A binder for this site on an endonuclease from Pseudomonadota faced a mixed chemical problem. The surface combined a strand edge offering backbone hydrogen bonds, a cluster of aromatic rings, and helices bearing lysine and arginine, whose charged tips sit on greasy stems. All structures and binding effects described here were predicted by computation, not measured in a laboratory.

The target's sequence was: MTKVPAVYIMASRRNGTIYVGVTSDLPGRAWQHRDGIVQGFTKRYGCKLLVWFERHETMESAIMREKQIKAGNRKAKLALIEADNSTWRDLFEEIAQ

The starting design, a 64-residue minibinder, was: MEEEIFIINGNELAIIRDENIIYVGPPGYFFLSLLVPDPSITPESFFEEHREDIEILLEQELER

Against the starting design, the F31L candidate lost on predicted affinity. The binder's Phe31 had paired its strand backbone with target Val20 and rested its ring against Tyr19 and Lys70. Leucine yielded no reliable pose, so a need for the ring could only be inferred.

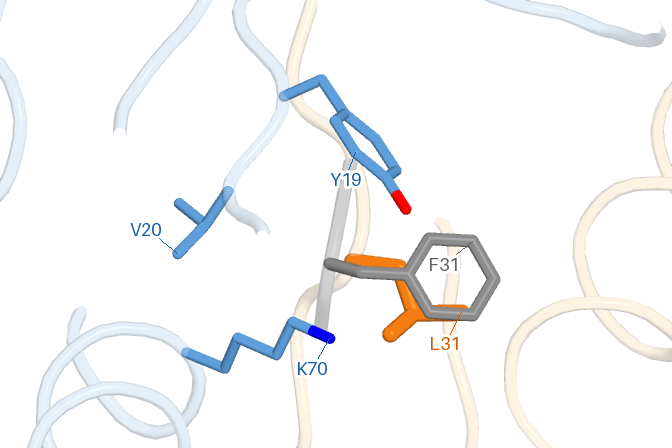
F31L is shown with the old side chain gray, the new one orange, and target Tyr19, Val20 and Lys70 blue. The close-ups each come from a single predicted structure, whose polar contacts are dashed; a bond that most other predictions lack is treated as absent in the text.

After E61V, the binder was expected to bind more loosely. Its helical Glu61 had formed a salt bridge with target Lys70, despite lying near the like-charged Glu66. The candidate could not be placed with confidence, but losing the attraction may have outweighed any relief from repulsion.

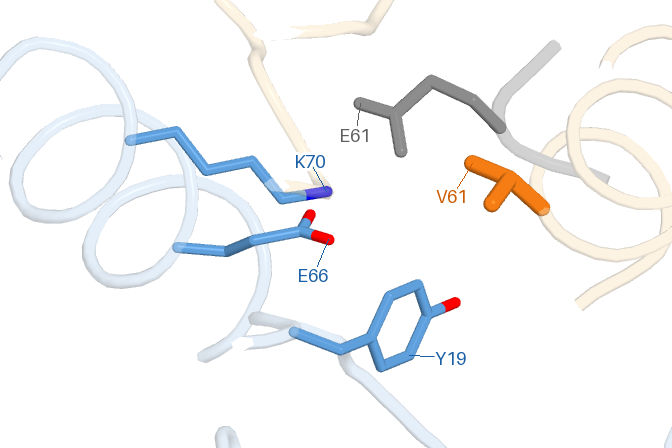
E61V is shown with target Tyr19, Glu66 and Lys70.

F30V was a probable impairment, modelled as large. The binder's loop residue Phe30 had made a backbone hydrogen bond to target Lys70. No dependable pose emerged with valine, whose branching next to the backbone perhaps suited this loop poorly.

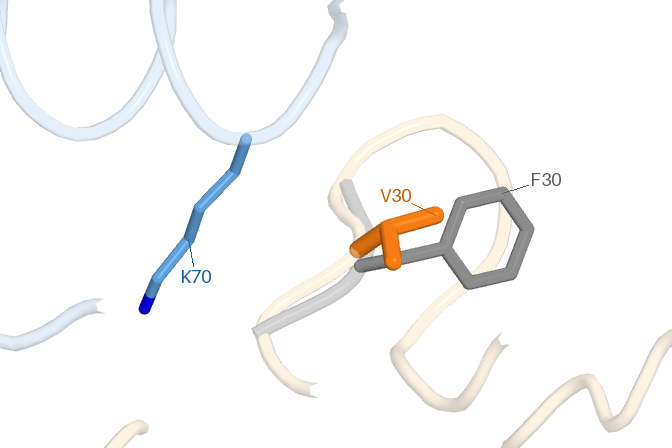
F30V is laid onto the earlier pose beside target Lys70.

Once F30P was made, the predicted interaction was greatly strengthened, and this candidate became the current lead. Proline, lacking an amide hydrogen, only grazed target Lys70; the backbone hydrogen bond disappeared, as did packing between binder Phe31 and that lysine. The contacts did not explain the gain, though proline may have held the loop in a shape ready for binding.

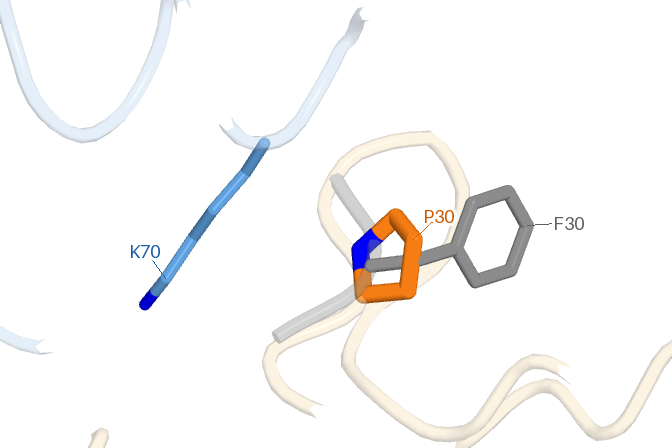
F30P appears beside target Lys70.

Against the current lead, S33D won on computed affinity and was carried forward. Like serine, aspartate at this strand position made backbone hydrogen bonds to target Ile18 and Arg74. It gave up serine's side-chain bond to Arg74 but formed a salt bridge with target Lys77, suggesting that a negative charge suited this basic patch.

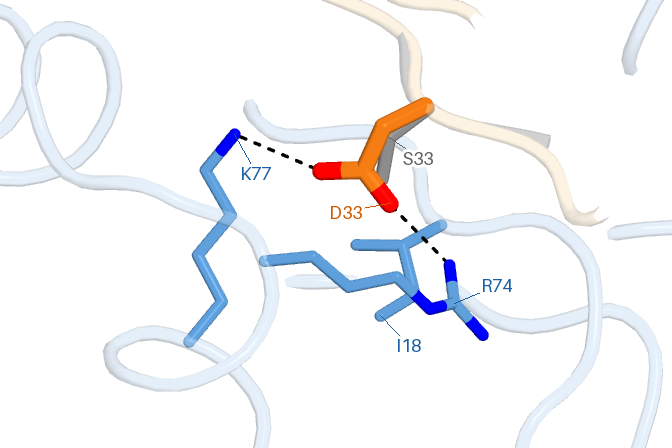
S33D is shown with target Ile18, Arg74 and Lys77.

After L32R and L57P together, binding was predicted to be far looser. The binder's Leu32 had lain against target Thr17, Tyr19 and Phe41, and its Leu57 against Phe41. No trustworthy pose remained. A charge in a greasy patch or a proline within a helix could each have been responsible.

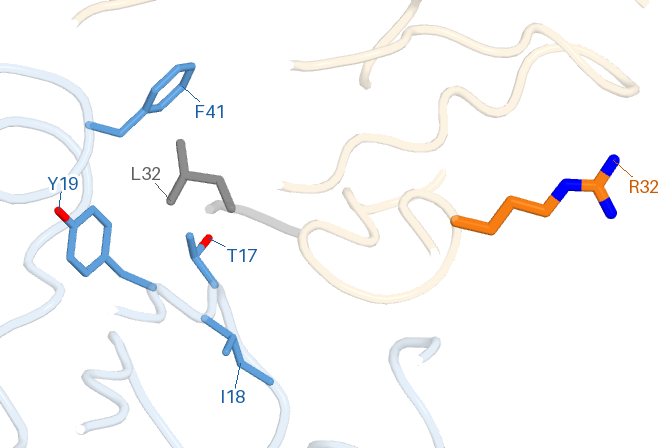
L32R is laid onto the earlier pose near target Thr17, Tyr19 and Phe41.

D33L with I54W was computed to be a severe impairment. On the binder, Leu33 still touched target Lys77 but could not form the salt bridge, while the helical Trp54 met target Phe41 as isoleucine had. Binder Tyr23 also lost its hold on target Asn73 and Arg74. Neither swap could be blamed alone.

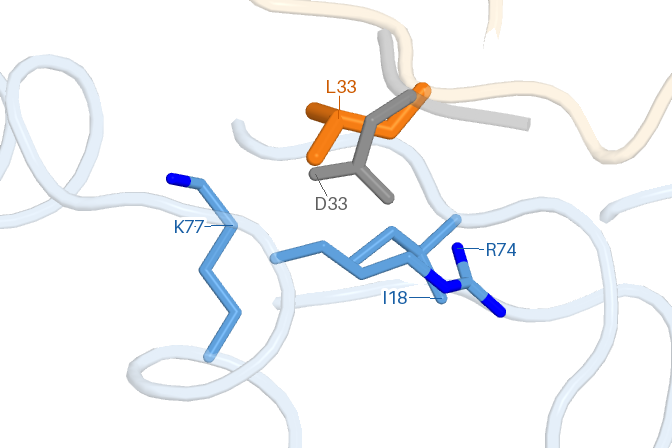
D33L appears with target Ile18, Arg74 and Lys77.

Once Y23R was made, the modelled interaction was badly undermined. The binder's strand residue Tyr23 had leaned on target Asn73 and Arg74 and hydrogen-bonded to the latter's backbone. Arginine merely brushed Asn73, and its positive charge was presumably unwelcome on an already basic surface.

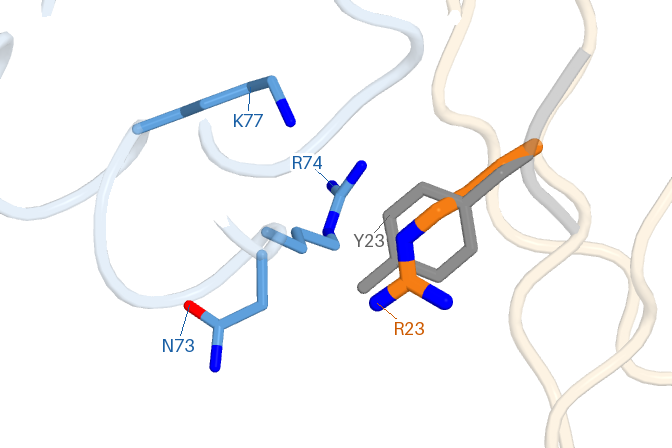
Y23R is shown with target Asn73, Arg74 and Lys77.

The candidate combining Y29Q and L57Y beat the current lead on predicted affinity and replaced it. In the binder's loop, Gln29 kept contact with target Lys67 and Lys70, gave up Ala71, and added a hydrogen bond to the Lys67 backbone. In its helix, Tyr57 left target Phe41 and scarcely reached Tyr19 and Lys70. Binder Val24 and Phe31 now met Phe41, and binder Glu49 hydrogen-bonded to target Arg44, although the salt bridge from binder Glu61 was lost. The credit belonged to the pair.

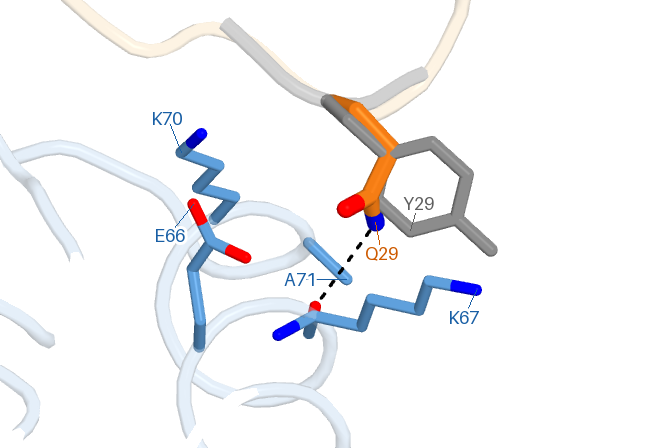
Y29Q appears with target Glu66, Lys67, Lys70 and Ala71.

After I21E, a looser grip was expected. Glutamate at this strand position lay against target Arg74 as isoleucine had, but formed no salt bridge, and the bridge that binder Asp33 made to Arg74 in the current lead disappeared. A second acid may have disturbed an existing charge pair.

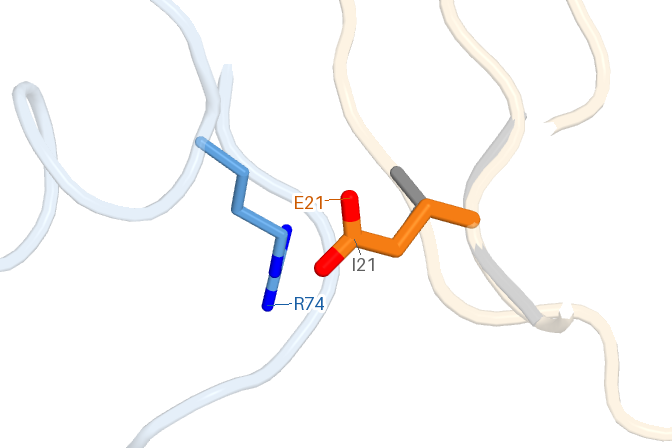
I21E is shown beside target Arg74.

F31V registered as a large predicted impairment. Valine preserved the backbone bond to target Val20 and contact with Tyr19 and Lys70, but no longer reached Phe41. Binder Phe46 lost that ring too, suggesting that a short side chain left the aromatic cluster poorly covered.

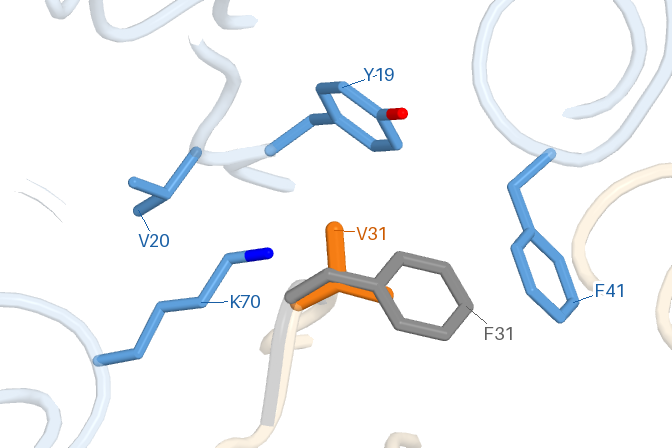
F31V appears with target Tyr19, Val20, Phe41 and Lys70.

With I21H in place, the computed interaction was sharply weakened. Histidine still rested on target Arg74, but binder Tyr23 lost its packing and hydrogen bond at target Asn73 and Arg74. Since glutamate had also fared worse, a nonpolar side chain seemed the better partner for the arginine's stem.

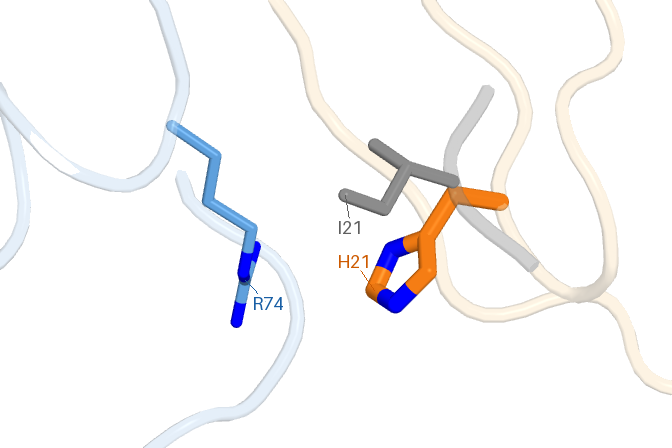
I21H is shown beside target Arg74.

Against the current lead, R64K lost heavily on predicted affinity. At the binder's C terminus, lysine reproduced arginine's contact with target Val22 and its salt bridge with Glu66, still near the like-charged Lys70. These local contacts left the loss unexplained, although elsewhere binder Tyr23 and Val24 shed contacts.

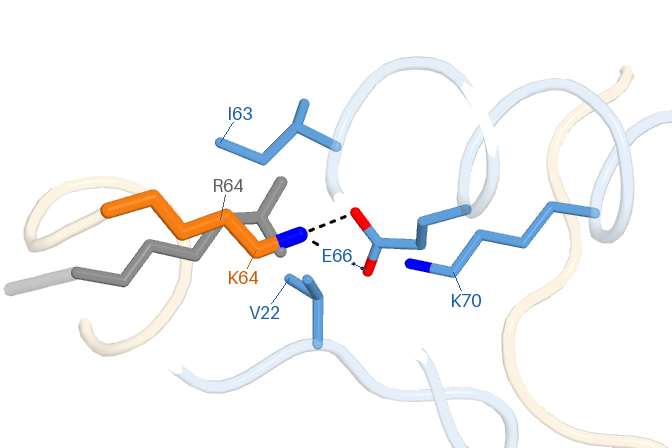
R64K appears with target Val22, Ile63, Glu66 and Lys70.

After L32Y, the binder was modelled as binding more loosely. Tyrosine retained leucine's contacts with target Thr17, Tyr19 and Phe41 and added hydrogen bonds to Thr42. However, binder Tyr23 lost its bond to target Arg74, and binder Val24 left Phe41. Making room for the larger ring may have cost more than the new bonds repaid.

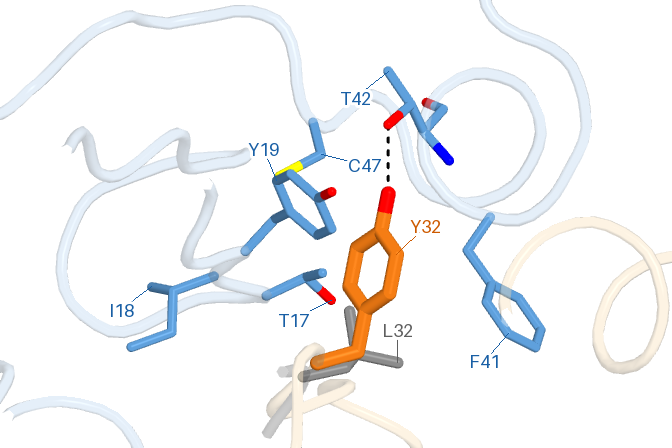
L32Y is shown with target Thr17, Tyr19, Phe41 and Thr42.

F31W was another probable impairment, predicted to be severe. Tryptophan kept the bond to target Val20 and touched Tyr19 and Phe41, but lost Lys70. The salt bridges from binder Asp33 and Glu49 to target Arg74 and Arg44, respectively, also vanished. Evidently an aromatic ring was not enough, and its size probably mattered.

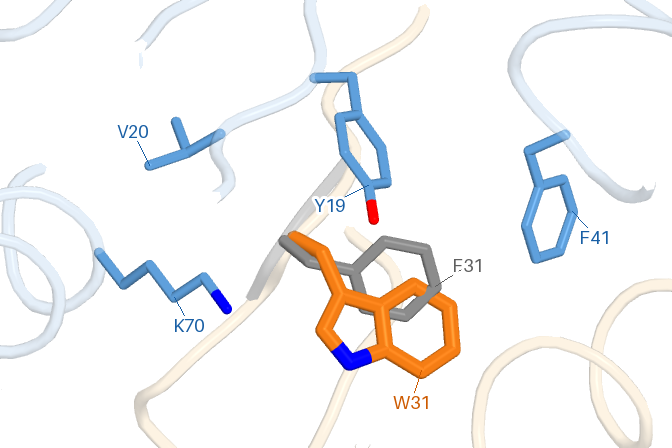
F31W appears with target Tyr19, Val20, Phe41 and Lys70.

Once P30I was made, the predicted interaction was deeply undermined. Binder Pro30 had only skimmed target Lys70 and Lys77, yet isoleucine gave no credible pose. This echoed valine and supported the inference that the position acted through loop shape.

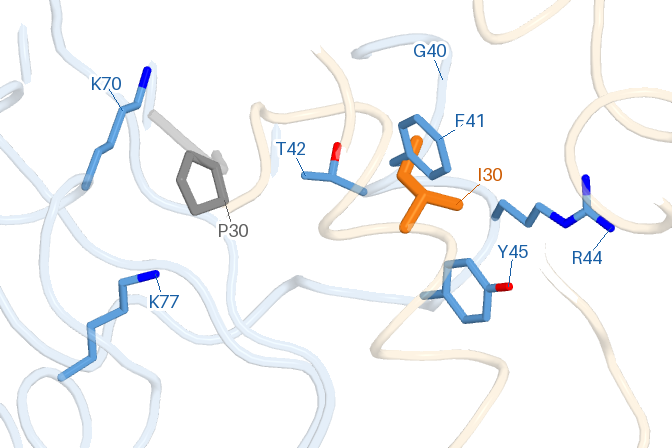
P30I is laid onto the earlier pose, with target residues including Phe41, Lys70 and Lys77.

The candidate carrying F31L and E49Q fell far behind the current lead on computed affinity. Binder Leu31 touched only target Lys70, losing Tyr19, Phe41 and the backbone bond to Val20. In the binder's helix, Gln49 made no lasting contact, whereas glutamate had formed a salt bridge with target Arg44. F31L had hurt alone in the starting design, but the share due to E49Q remained unknown.

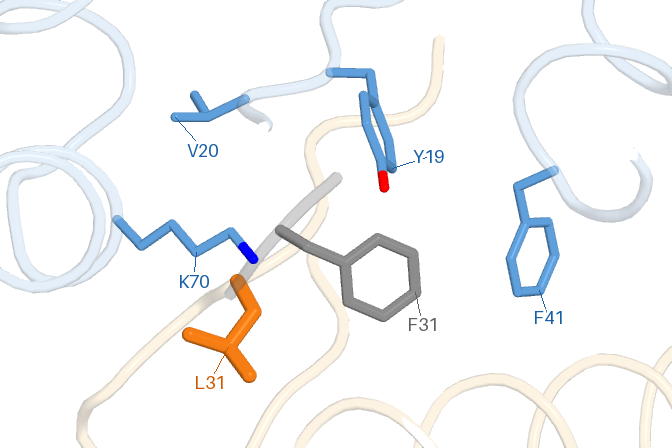
F31L is shown with target Tyr19, Val20, Phe41 and Lys70.

After H50L and Y57H, much looser binding was expected. The binder's helical His50 had contacted target Phe41, Arg44 and Tyr45 and hydrogen-bonded to Tyr45; leucine lost that bond and the Phe41 contact. Binder His57 settled against target Tyr19 and Phe41. The missing polar contact was a plausible cause, but the swaps were not separated.

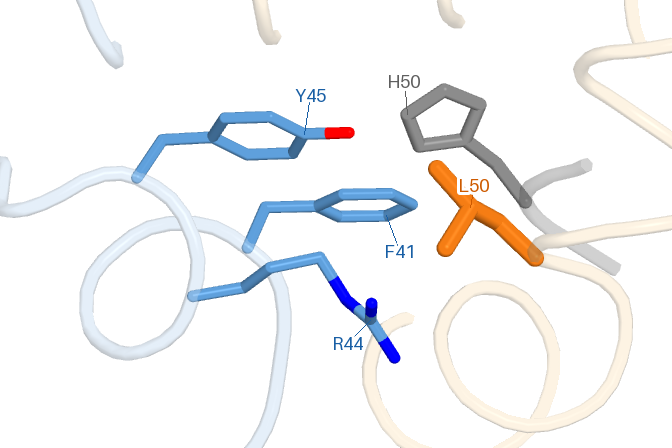
H50L appears with target Phe41, Arg44 and Tyr45.

R64F amounted to a large modelled impairment. Phenylalanine found no stable contact, forfeiting arginine's packing against target Val22 and its salt bridge with Glu66. As lysine had also done poorly, arginine's reach or its broad guanidinium group probably mattered beyond charge alone.

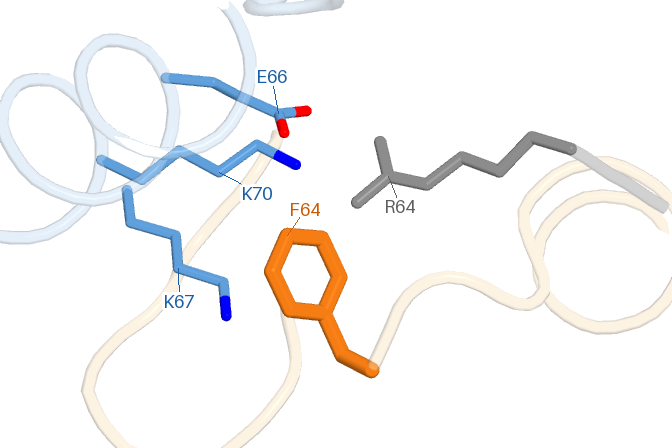
R64F is shown with the old binder laid onto the new pose, near target Glu66, Lys67 and Lys70.

The best design overall carried Y29Q, F30P, S33D and L57Y, and was predicted to bind far better than the start, with a confidently modelled interface.

Its sequence was: MEEEIFIINGNELAIIRDENIIYVGPPGQPFLDLLVPDPSITPESFFEEHREDIEIYLEQELER

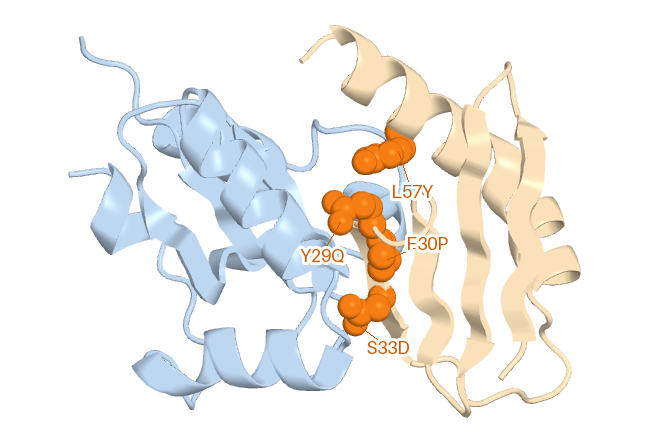
The whole final complex is shown with the target pale blue, the binder pale orange, and side chains differing from the start as orange spheres.

The predictions favored a binder strand paired with target Ile18 and Val20, presenting phenylalanine at position 31 and leucine at 32 to target Tyr19 and Phe41, and aspartate at 33 to target Arg74 and Lys77. The loop before it did best with proline at 30, while glutamine at 29 and the helical tyrosine at 57 were supported only as a pair. Around target Arg74, the binder's nonpolar Ile21 and aromatic Tyr23 were preferred, as was its Arg64 beside target Glu66. The binder's helix covered target Phe41 and offered His50 and Glu49 to target Tyr45 and Arg44, although neither was varied alone.

The changes to avoid, by these predictions, were valine or isoleucine at binder position 30, smaller or larger side chains at 31, tyrosine at 32, polar replacements at 21, arginine at 23, valine at 61, and even the conservative lysine at 64. Extra hydrogen bonds did not guarantee better predicted binding, so each new contact had to be weighed against those lost elsewhere.